The target here is a putative pterin-4-alpha-carbinolamine dehydratase from bacteria, and the chain shown may be only one domain of it. The binder is a nanobody, a small single-domain antibody fragment that meets its target mainly through three loops, CDR1, CDR2 and CDR3. Every structure and every effect on binding described here is computed, a reasonable guess from a structure prediction model and not a laboratory measurement.

Target: MSNLKDEKCVPCMGGIPPLSLAAIRTYQPEAPDWELLEEDGIQKIRRNFAFDKYPLALAFVQQVGMLAEDEGHHPVMVVEWGRVTVTWWTHKIKGLHRNDFIMAAKSDDLYQALVAN

Starting design: QVQLVESGGGLVQAGGSLRLSCAASGFILSTDNNYWYRQAPGKEREWVAAINSDTGRTRYADSVKGRFTISRDNAKNTVYLQMNSLKPEDTAVYYCNVREVTEDYKYENYWGQGTQVTVSA

Predicted structure:
Amino acid sequence: MSNLKDEKCVPCMGGIPPLSLAAIRTYQPEAPDWELLEEDGIQKIRRNFAFDKYPLALAFVQQVGMLAEDEGHHPVMVVEWGRVTVTWWTHKIKGLHRNDFIMAAKSDDLYQALVAN
Amino acid sequence: QVQLVESGGGLVQAGGSLRLSCAASGFILSTDNNYWYRQAPGKEREWVAAINSDTGRTRYADSVKGRFTISRDNAKNTVYLQMNSLKPEDTAVYYCNVREVTEDYKYENYWGQGTQVTVSA
Repeated sequence: MSNLKDEKCVPCMGGIPPLSLAAIRTYQPEAPDWELLEEDGIQKIRRNFAFDKYPLALAFVQQVGMLAEDEGHHPVMVVEWGRVTVTWWTHKIKGLHRNDFIMAAKSDDLYQALVAN
Repeated sequence: QVQLVESGGGLVQAGGSLRLSCAASGFILSTDNNYWYRQAPGKEREWVAAINSDTGRTRYADSVKGRFTISRDNAKNTVYLQMNSLKPEDTAVYYCNVREVTEDYKYENYWGQGTQVTVSA
């Protein structure tokens, strides 16, 4: 089995249910620092990313944005001084899909690469 | 009542090994994912390793990959962290974490009190 971070997103067909609790539990270790939450009946995963410098936070947002465009799956991002908050869910199914955990894992890799240098 | 108790920490020279244990009471470790985190003084707690309750698959932070191994003994209701080739950068308090996915779509986290690992140059 490959790591989720190495997979590409698949197109999500509407009309399928969001992930079960069991599936969420199975995928969660691939994105260990992401919170699970529910807002207005929609399950989402969210992580806050810390930054010392605002231009670095903007660069991260740009990299996640480019990743999102390449994969055809887009997050909500909030950029503030010292922090970027990224939230993944799948709009078509109003909840979580395996793609959301793929993108969370890829987001983590982008962050690690950016702040390691 | 749910309790997690870490043990096996101590002082070790760089290049050495330690094996941490986390014994659980009040629940069964194999029903939920198990994690190791660590926290160095003045730094945020960071994820180190995970073992998936359903598949047994293990995951590691890049900083420890190839040096650390997480494992679980279901008969003893205990999770382990084998730490080899230790570096001064591994100095931290190590925490065992169990993370339950709840029916209201939240993670319920259970933490131990931690065990100190100190790696001298």

Residues are numbered straight along each chain. In the starting model, the nanobody sits over a helical stretch of the target from L21 to E30, the loop just after it at P32 and D33, and the neighboring strand from E35 to E38. From CDR1, the binder's N33 hydrogen-bonds to Q28 and to the backbone of R25, while its Y35 hydrogen-bonds to Q28 and lies against P29 and P32. From CDR2, D54 pairs with the target's R25, and R57 and R59 both pair with E30. CDR3 covers the greasier ground: V101 touches L21 and R25, Y105 reaches L21 and I24, and Y107 rests on I24, Q28, E35 and L36. Two framework residues, Y37 and W47, meet P32. Each candidate below changes one or two binder residues in the best design so far.

Q: What if two contact residues are trimmed at once, with N to G at position 33 in CDR1 and Y to S at position 107 in CDR3?

A: This candidate ranks far lower, so the starting design stays the best so far. N33 had been hydrogen-bonding to the target's Q28 and to the backbone of R25, and Y107 had been packing against I24, Q28, E35 and L36. With both changed, the model can no longer place either residue reliably. Glycine has no side chain to replace the asparagine's hydrogen bonds, and serine is much smaller than tyrosine, which may explain the drop. The pair was tried together, so the blame cannot be divided.

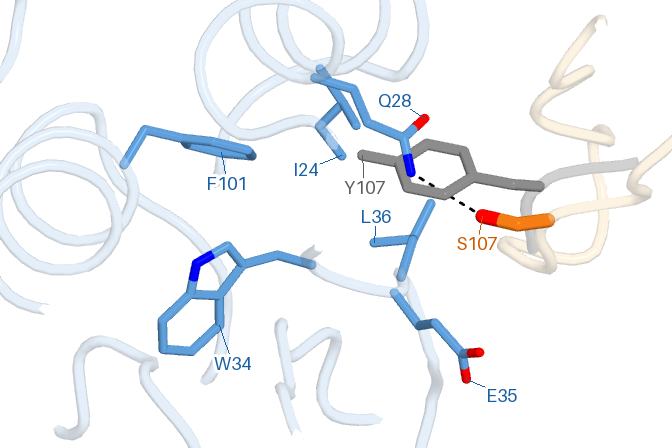
Y to S at position 107, with the old side chain in gray, the new one in orange and target residues including I24, Q28, E35 and L36 in blue. Dashes in these pictures mark polar contacts in a single prediction; the text counts only contacts that most of the models share.

Q: D54, in CDR2, is acidic. What does the slightly longer acid do there, D to E at position 54?

A: The modelled interface improves, and E54 is carried forward. The aspartate had a salt bridge with the target's R25 and a hydrogen bond to T26. The glutamate keeps the salt bridge but loses the hydrogen bond. Keeping a negative charge near R25 makes sense, yet the contacts alone do not show why the longer side chain should be better.

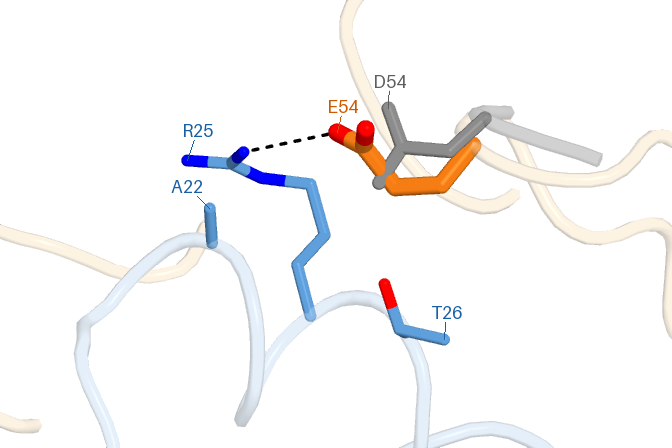
D to E at position 54, near the target's R25 and T26.

Q: Now two CDR3 substitutions arrive together, R to K at position 99 and Y to T at position 107. How does the candidate fare?

A: It ranks higher, and both K99 and T107 join the best design so far. R99 had packed on the target's Q28 and hydrogen-bonded to the backbone of P32; K99 keeps the packing and the positive charge but not that hydrogen bond. Y107 had packed on Q28, E35 and L36. T107 gives up that broad contact and instead hydrogen-bonds to the backbone of L36, with its own backbone pairing there too. A small polar side chain may simply suit this strand edge, though the two substitutions were not tested apart.

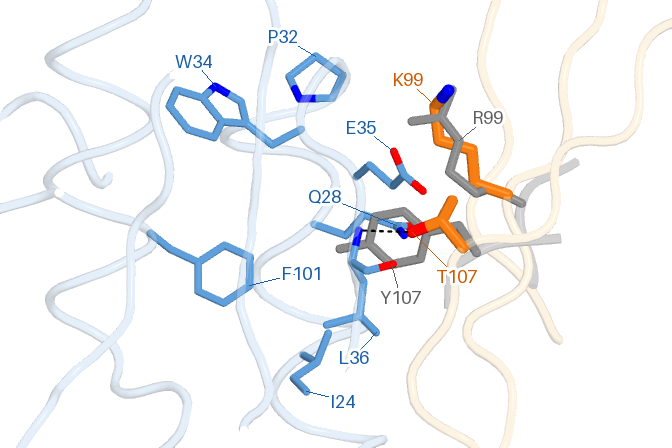
Y to T at position 107 and R to K at position 99, with the target's Q28, P32, E35 and L36 among the residues drawn.

Q: What follows from Y to L at position 35 in CDR1, combined with E to D at position 103 in CDR3?

A: The pair is expected to hurt badly, and neither is kept. Y35 had hydrogen-bonded to the target's Q28 and packed on P29 and P32, whereas L35 only grazes P32. At position 103, the glutamate's packing on L21 shrinks to a light touch. A new salt bridge between the binder's D62 and the target's K5 does not make up for this. Leucine lacks both the ring and the hydroxyl of tyrosine, a likely part of the problem, but the aspartate may contribute as well.

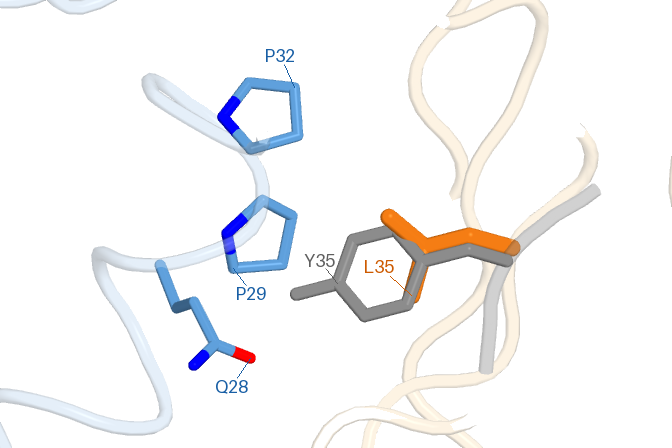
Y to L at position 35, beside the target's Q28, P29 and P32.

Q: K106, in CDR3, sits at the margin of the interface. What does K to V at position 106 do on its own?

A: It is computed to be strongly unfavorable, so K106 stays. The contacts give little clue why: lysine and valine alike only brush the target's L36. Nearby, Y105 stops packing on E38, which seems too small a change to account for so large a drop. The result is best left unexplained.

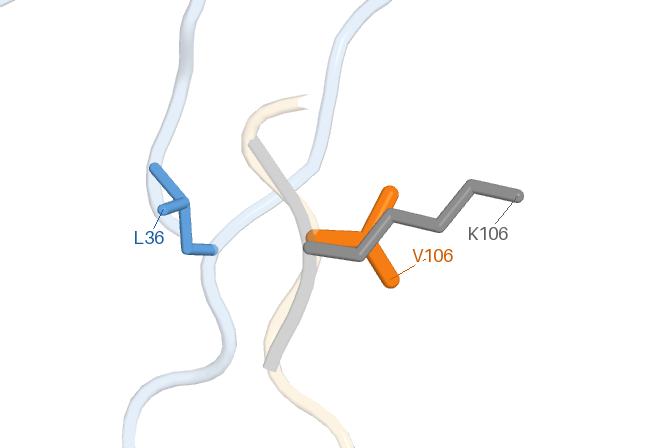
K to V at position 106, near the target's L36.

Q: Consider I to T at position 28, in CDR1, together with V to L at position 101, in CDR3. Is the combination helpful?

A: It is expected to help, and T28 and L101 both enter the best design so far. Position 28 has no lasting contact with the target before or after. Position 101 changes much more: V101 packed on the target's I24 and R25, while L101 reaches L21, I24, R25, Q28 and L36. A larger hydrophobic side chain probably fills this greasy patch more fully. That makes L101 the likelier source of the gain, although it was not tested alone.

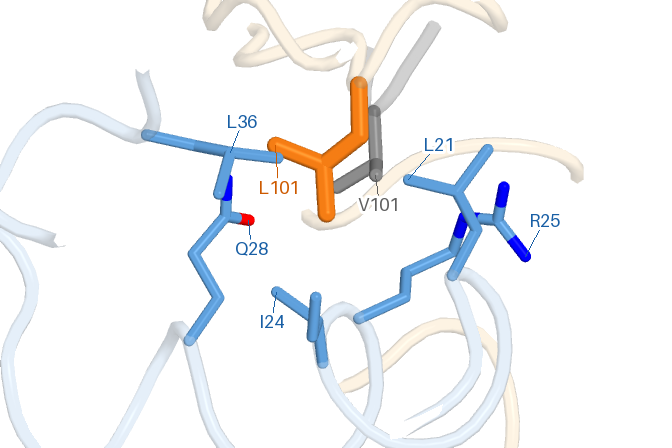
V to L at position 101, among the target's L21, I24, R25, Q28 and L36.

Q: Does the interface tolerate N to L at position 52, in CDR2, alongside L to I at position 101?

A: The candidate ranks lower, and the best design so far is unchanged. N52 had hydrogen-bonded to the backbone of the target's T26; L52 packs on T26 and P29 but cannot make that bond. I101 still touches I24, R25 and Q28 but loses L21 and L36. Either the lost hydrogen bond or the reduced hydrophobic contact could be responsible, and this pair does not separate them.

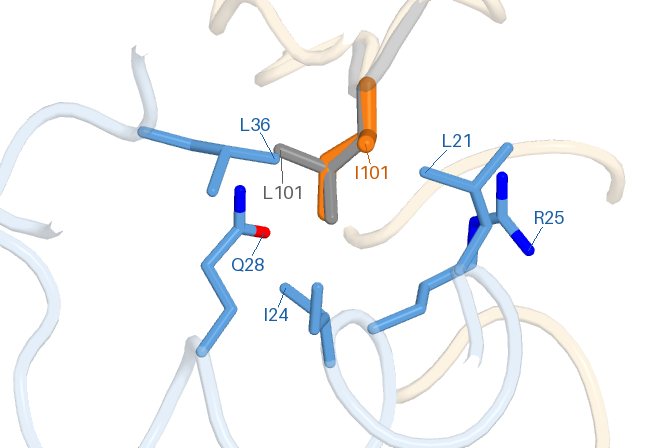
L to I at position 101, with the target's L21, I24, R25, Q28 and L36.

Q: What about S to T at position 53, in CDR2, with Y to D at position 105, in CDR3?

A: This one is computed to be unfavorable and is set aside. T53 packs on the target's R25, which S53 only brushed. Y105 had packed on L21, L36, E38 and Q43. D105 loses L21 and, despite a hydrogen bond to Q43, places a negative charge close to the target's E38. That repulsion is a plausible reason for the decline, with the caveat that S to T came along with it.

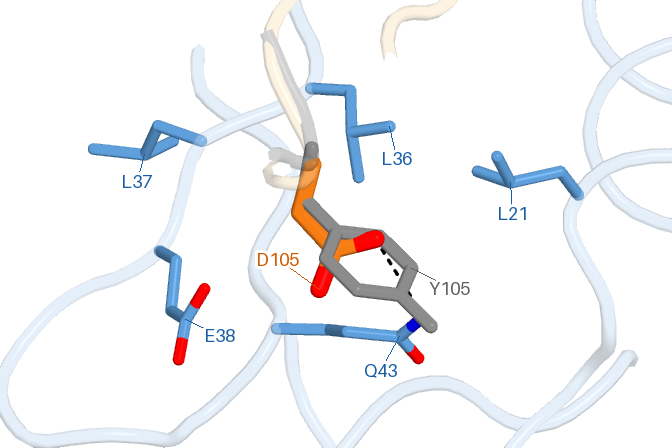
Y to D at position 105, near the target's L21, L36, E38 and Q43.

Q: Both main CDR1 contacts change next, N to L at position 33 and Y to E at position 35. What does the model make of that?

A: The modelled interface deteriorates severely, and N33 and Y35 remain. Together they had hydrogen-bonded to the target's Q28 and the backbone of R25 and had packed along Q28, P29 and P32. In the variant, neither new residue has a dependable position. Leucine cannot replace the asparagine's hydrogen bonds, and glutamate trades an aromatic ring for a charge, so both substitutions could plausibly do harm.

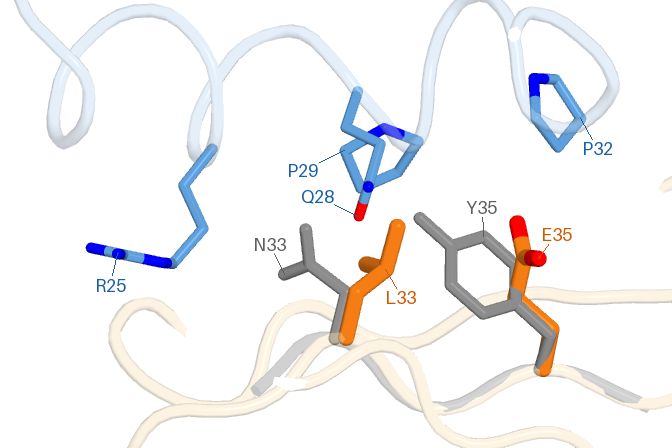
N to L at position 33 and Y to E at position 35, laid onto the earlier design's pose near the target's R25, Q28, P29 and P32.

Q: What does position 35 show by itself, with Y to N as the only substitution?

A: The candidate ranks lower, so Y35 stays. N35 keeps no lasting contact with the target, where Y35 had bonded to Q28 and packed on Q28, P29 and P32. Neighbors shift too: N52 moves its hydrogen bond from the backbone of T26 to that of R25 and no longer packs on P29. Asparagine is polar but small and not aromatic, which suggests that polarity alone is not enough here.

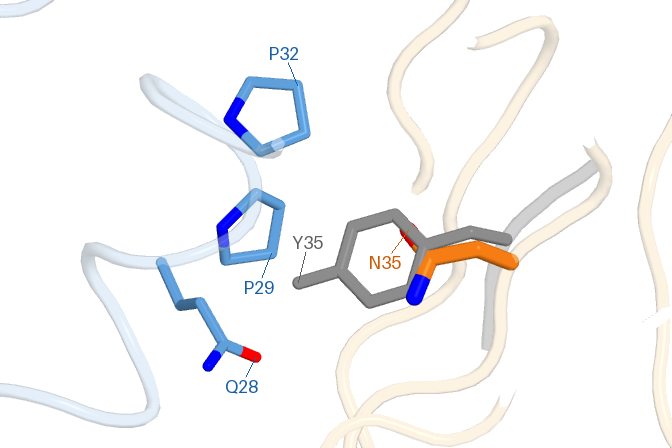
Y to N at position 35, beside the target's Q28, P29 and P32.

Q: And position 33 alone, with N to S?

A: It is expected to hurt, and N33 is retained. The asparagine's hydrogen bonds to the target's Q28 and to the backbone of R25 disappear, leaving S33 with only light touches on R25 and P29. Serine is polar as well, but probably too short to do the same job. Two hydrogen bonds gained elsewhere, one from R57 to the backbone of S2 and one from the backbone of L101 to R25, do not rescue the prediction.

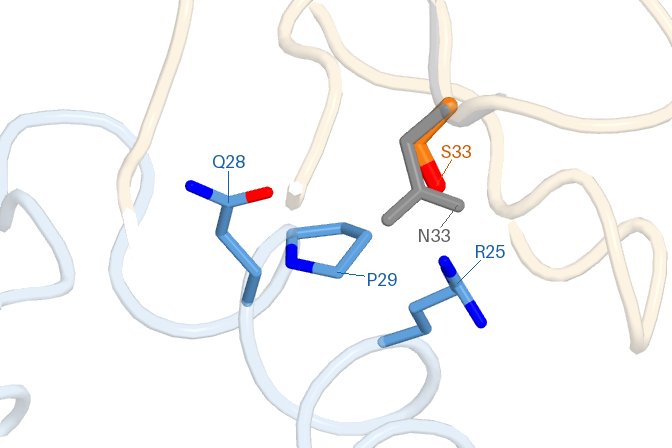
N to S at position 33, near the target's R25, Q28 and P29.

Q: How does position 101 take a positive charge, L to K?

A: Very poorly, according to the model: the candidate ranks far lower, and L101 stays. The leucine had packed on the target's L21, I24, R25, Q28 and L36, while the lysine has no trustworthy placement at all. A charged side chain is a poor match for a largely hydrophobic patch, and here it would also approach the positively charged R25.

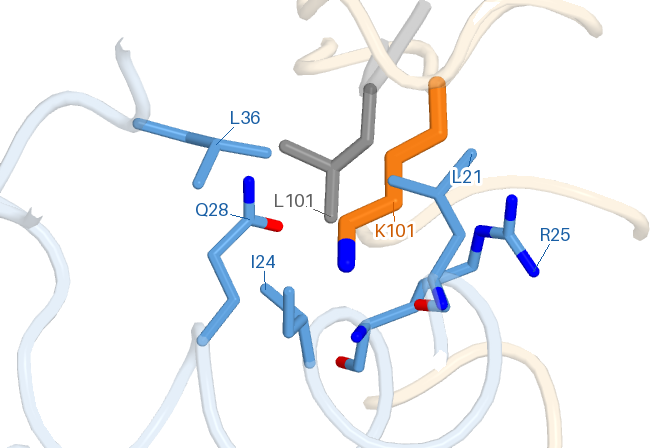
L to K at position 101, laid onto the earlier design's pose near the target's L21, I24, R25, Q28 and L36.

Q: Would a branched hydrophobic residue serve in CDR1, with Y to I at position 35, when T to L at position 102 in CDR3 comes with it?

A: The combination is computed to be strongly unfavorable, and neither substitution is kept. I35 still packs on the target's P32 but loses Q28 and P29. Position 102 barely meets L21 in either form. T107 also loses its backbone pairing with L36. Isoleucine has no hydroxyl and no ring, which may be why it falls short, though L102 cannot be cleared.

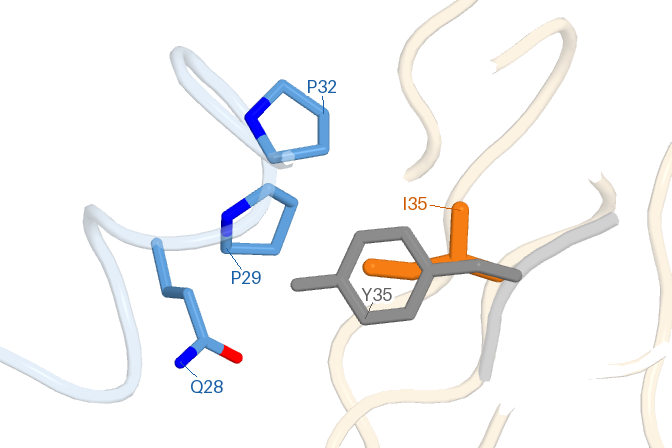
Y to I at position 35, beside the target's Q28, P29 and P32.

Q: What if two lightly involved positions change, T to N at position 31 in CDR1 and T to S at position 102 in CDR3?

A: Almost nothing happens: the candidate ranks about level, and the best design so far stands. Position 31 only skims the target's R25, and position 102 only skims L21, both before and after. With so little contact at stake, a neutral result is unsurprising.

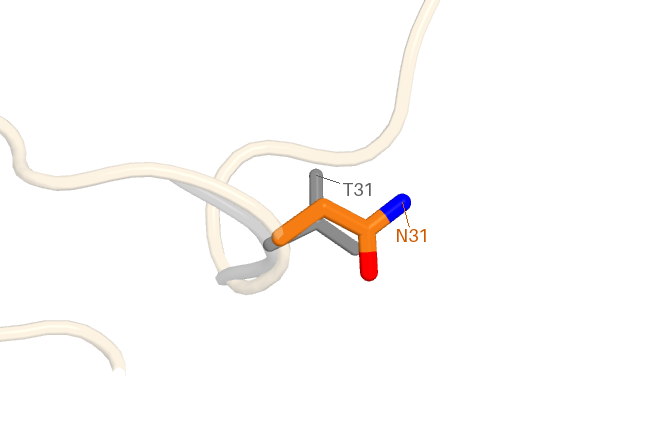
T to N at position 31, where no target residue is close enough to be drawn.

Q: T31 now becomes basic, T to R, while Y105 is cut back with Y to A. Does the interface suffer?

A: The prediction is essentially unchanged, so this pair is not adopted. R31 makes no more of the target's R25 than T31 did. A105 keeps packing on L36 and Q43 but gives up L21 and E38. Meanwhile E54 settles against R25 and T26. The large ring at 105 may therefore be dispensable, unless R31 is hiding a small loss.

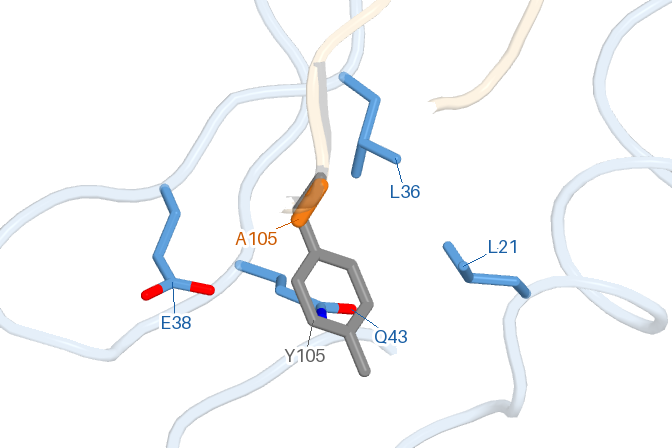
Y to A at position 105, near the target's L21, L36, E38 and Q43.

Q: What comes of N to T at position 52, in CDR2, paired with N to W at position 109, in CDR3?

A: The modelled interface deteriorates, and both asparagines stay. T52 loses the hydrogen bond to the backbone of the target's T26 and only skims P29. W109 gains packing on D33, and the binder's D32 forms a salt bridge with R25, yet the candidate still falls behind. The lost hydrogen bond is a reasonable suspect, but the bulky tryptophan could also be at fault.

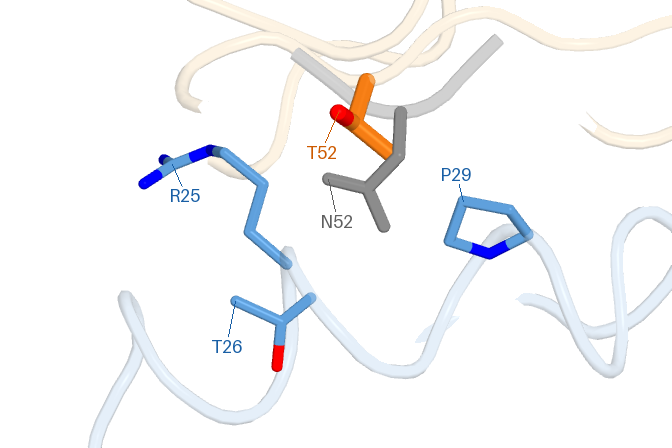
N to T at position 52, near the target's R25, T26 and P29.

Q: What if Y to N at position 35 returns, this time with a negative charge at position 101, L to E?

A: The pair is expected to hurt badly, and the best design so far is untouched. Neither N35 nor E101 is placed with any assurance, so the contacts both positions made are gone. Y to N alone was predicted to be less damaging than this, which suggests that the glutamate adds harm of its own. A charge again seems out of place in the hydrophobic patch, even with R25 nearby.

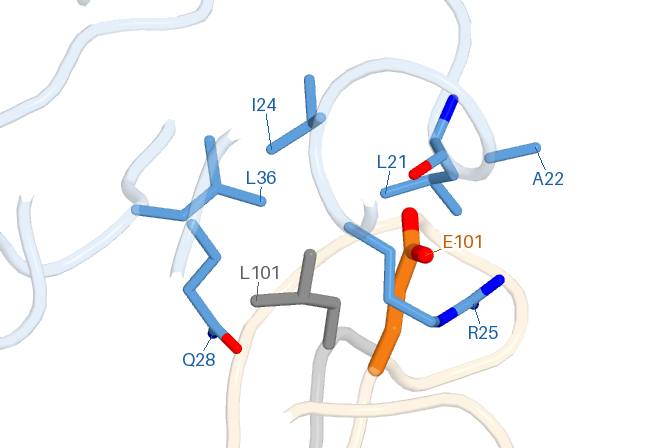
L to E at position 101, laid onto the earlier design's pose among the target's L21, I24, R25, Q28 and L36.

The best design overall carries five substitutions: I to T at 28, D to E at 54, R to K at 99, V to L at 101 and Y to T at 107. It ranks far above the starting design, and its interface is modelled with confidence.

Final design: QVQLVESGGGLVQAGGSLRLSCAASGFTLSTDNNYWYRQAPGKEREWVAAINSETGRTRYADSVKGRFTISRDNAKNTVYLQMNSLKPEDTAVYYCNVKELTEDYKTENYWGQGTQVTVSA

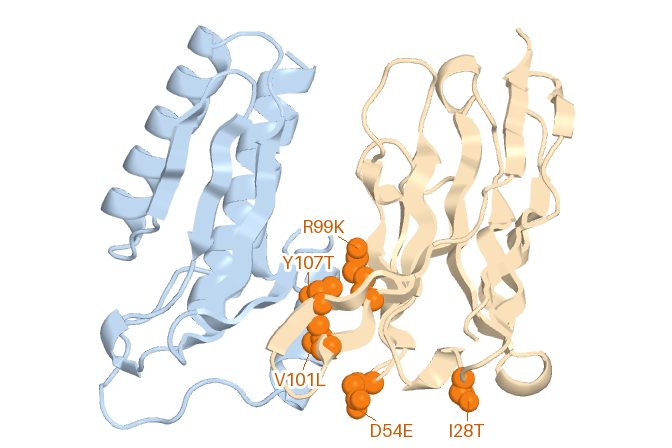
The whole final complex, with the target in pale blue, the binder in pale orange and the side chains that differ from the start shown as orange spheres.

What does this target want from a binder? The predictions favor a large hydrophobic side chain at position 101, where leucine covers L21, I24 and L36 and reaches R25 and Q28. Charge there looks harmful: lysine alone did badly, and glutamate appeared to worsen an already weakened design.

In CDR1, they favor tyrosine at 35, which combines a ring for P29 and P32 with a hydrogen bond to Q28. Asparagine alone did worse, and leucine, isoleucine and glutamate all failed in pairs. Position 33 favors asparagine, whose hydrogen bonds to Q28 and the backbone of R25 were not matched by serine.

Other lessons are softer. Asparagine at 52 looks useful for its hydrogen bond to the backbone of T26, but both replacements came with a partner. Threonine at 107 suits the backbone of L36, and lysine at 99 keeps contact with Q28, though these two arrived together. Glutamate at 54 is favored over aspartate, but its salt bridge with R25 is not among the contacts of the final model, so the reason stays open. Position 105 seems to accept alanine, while an acid near E38 is best avoided. Lysine at 106 is worth keeping even without an explanation. R59, which pairs with E30, and Y37 and W47, which meet P32, also support the final interface, but they were never varied, so their importance is untested.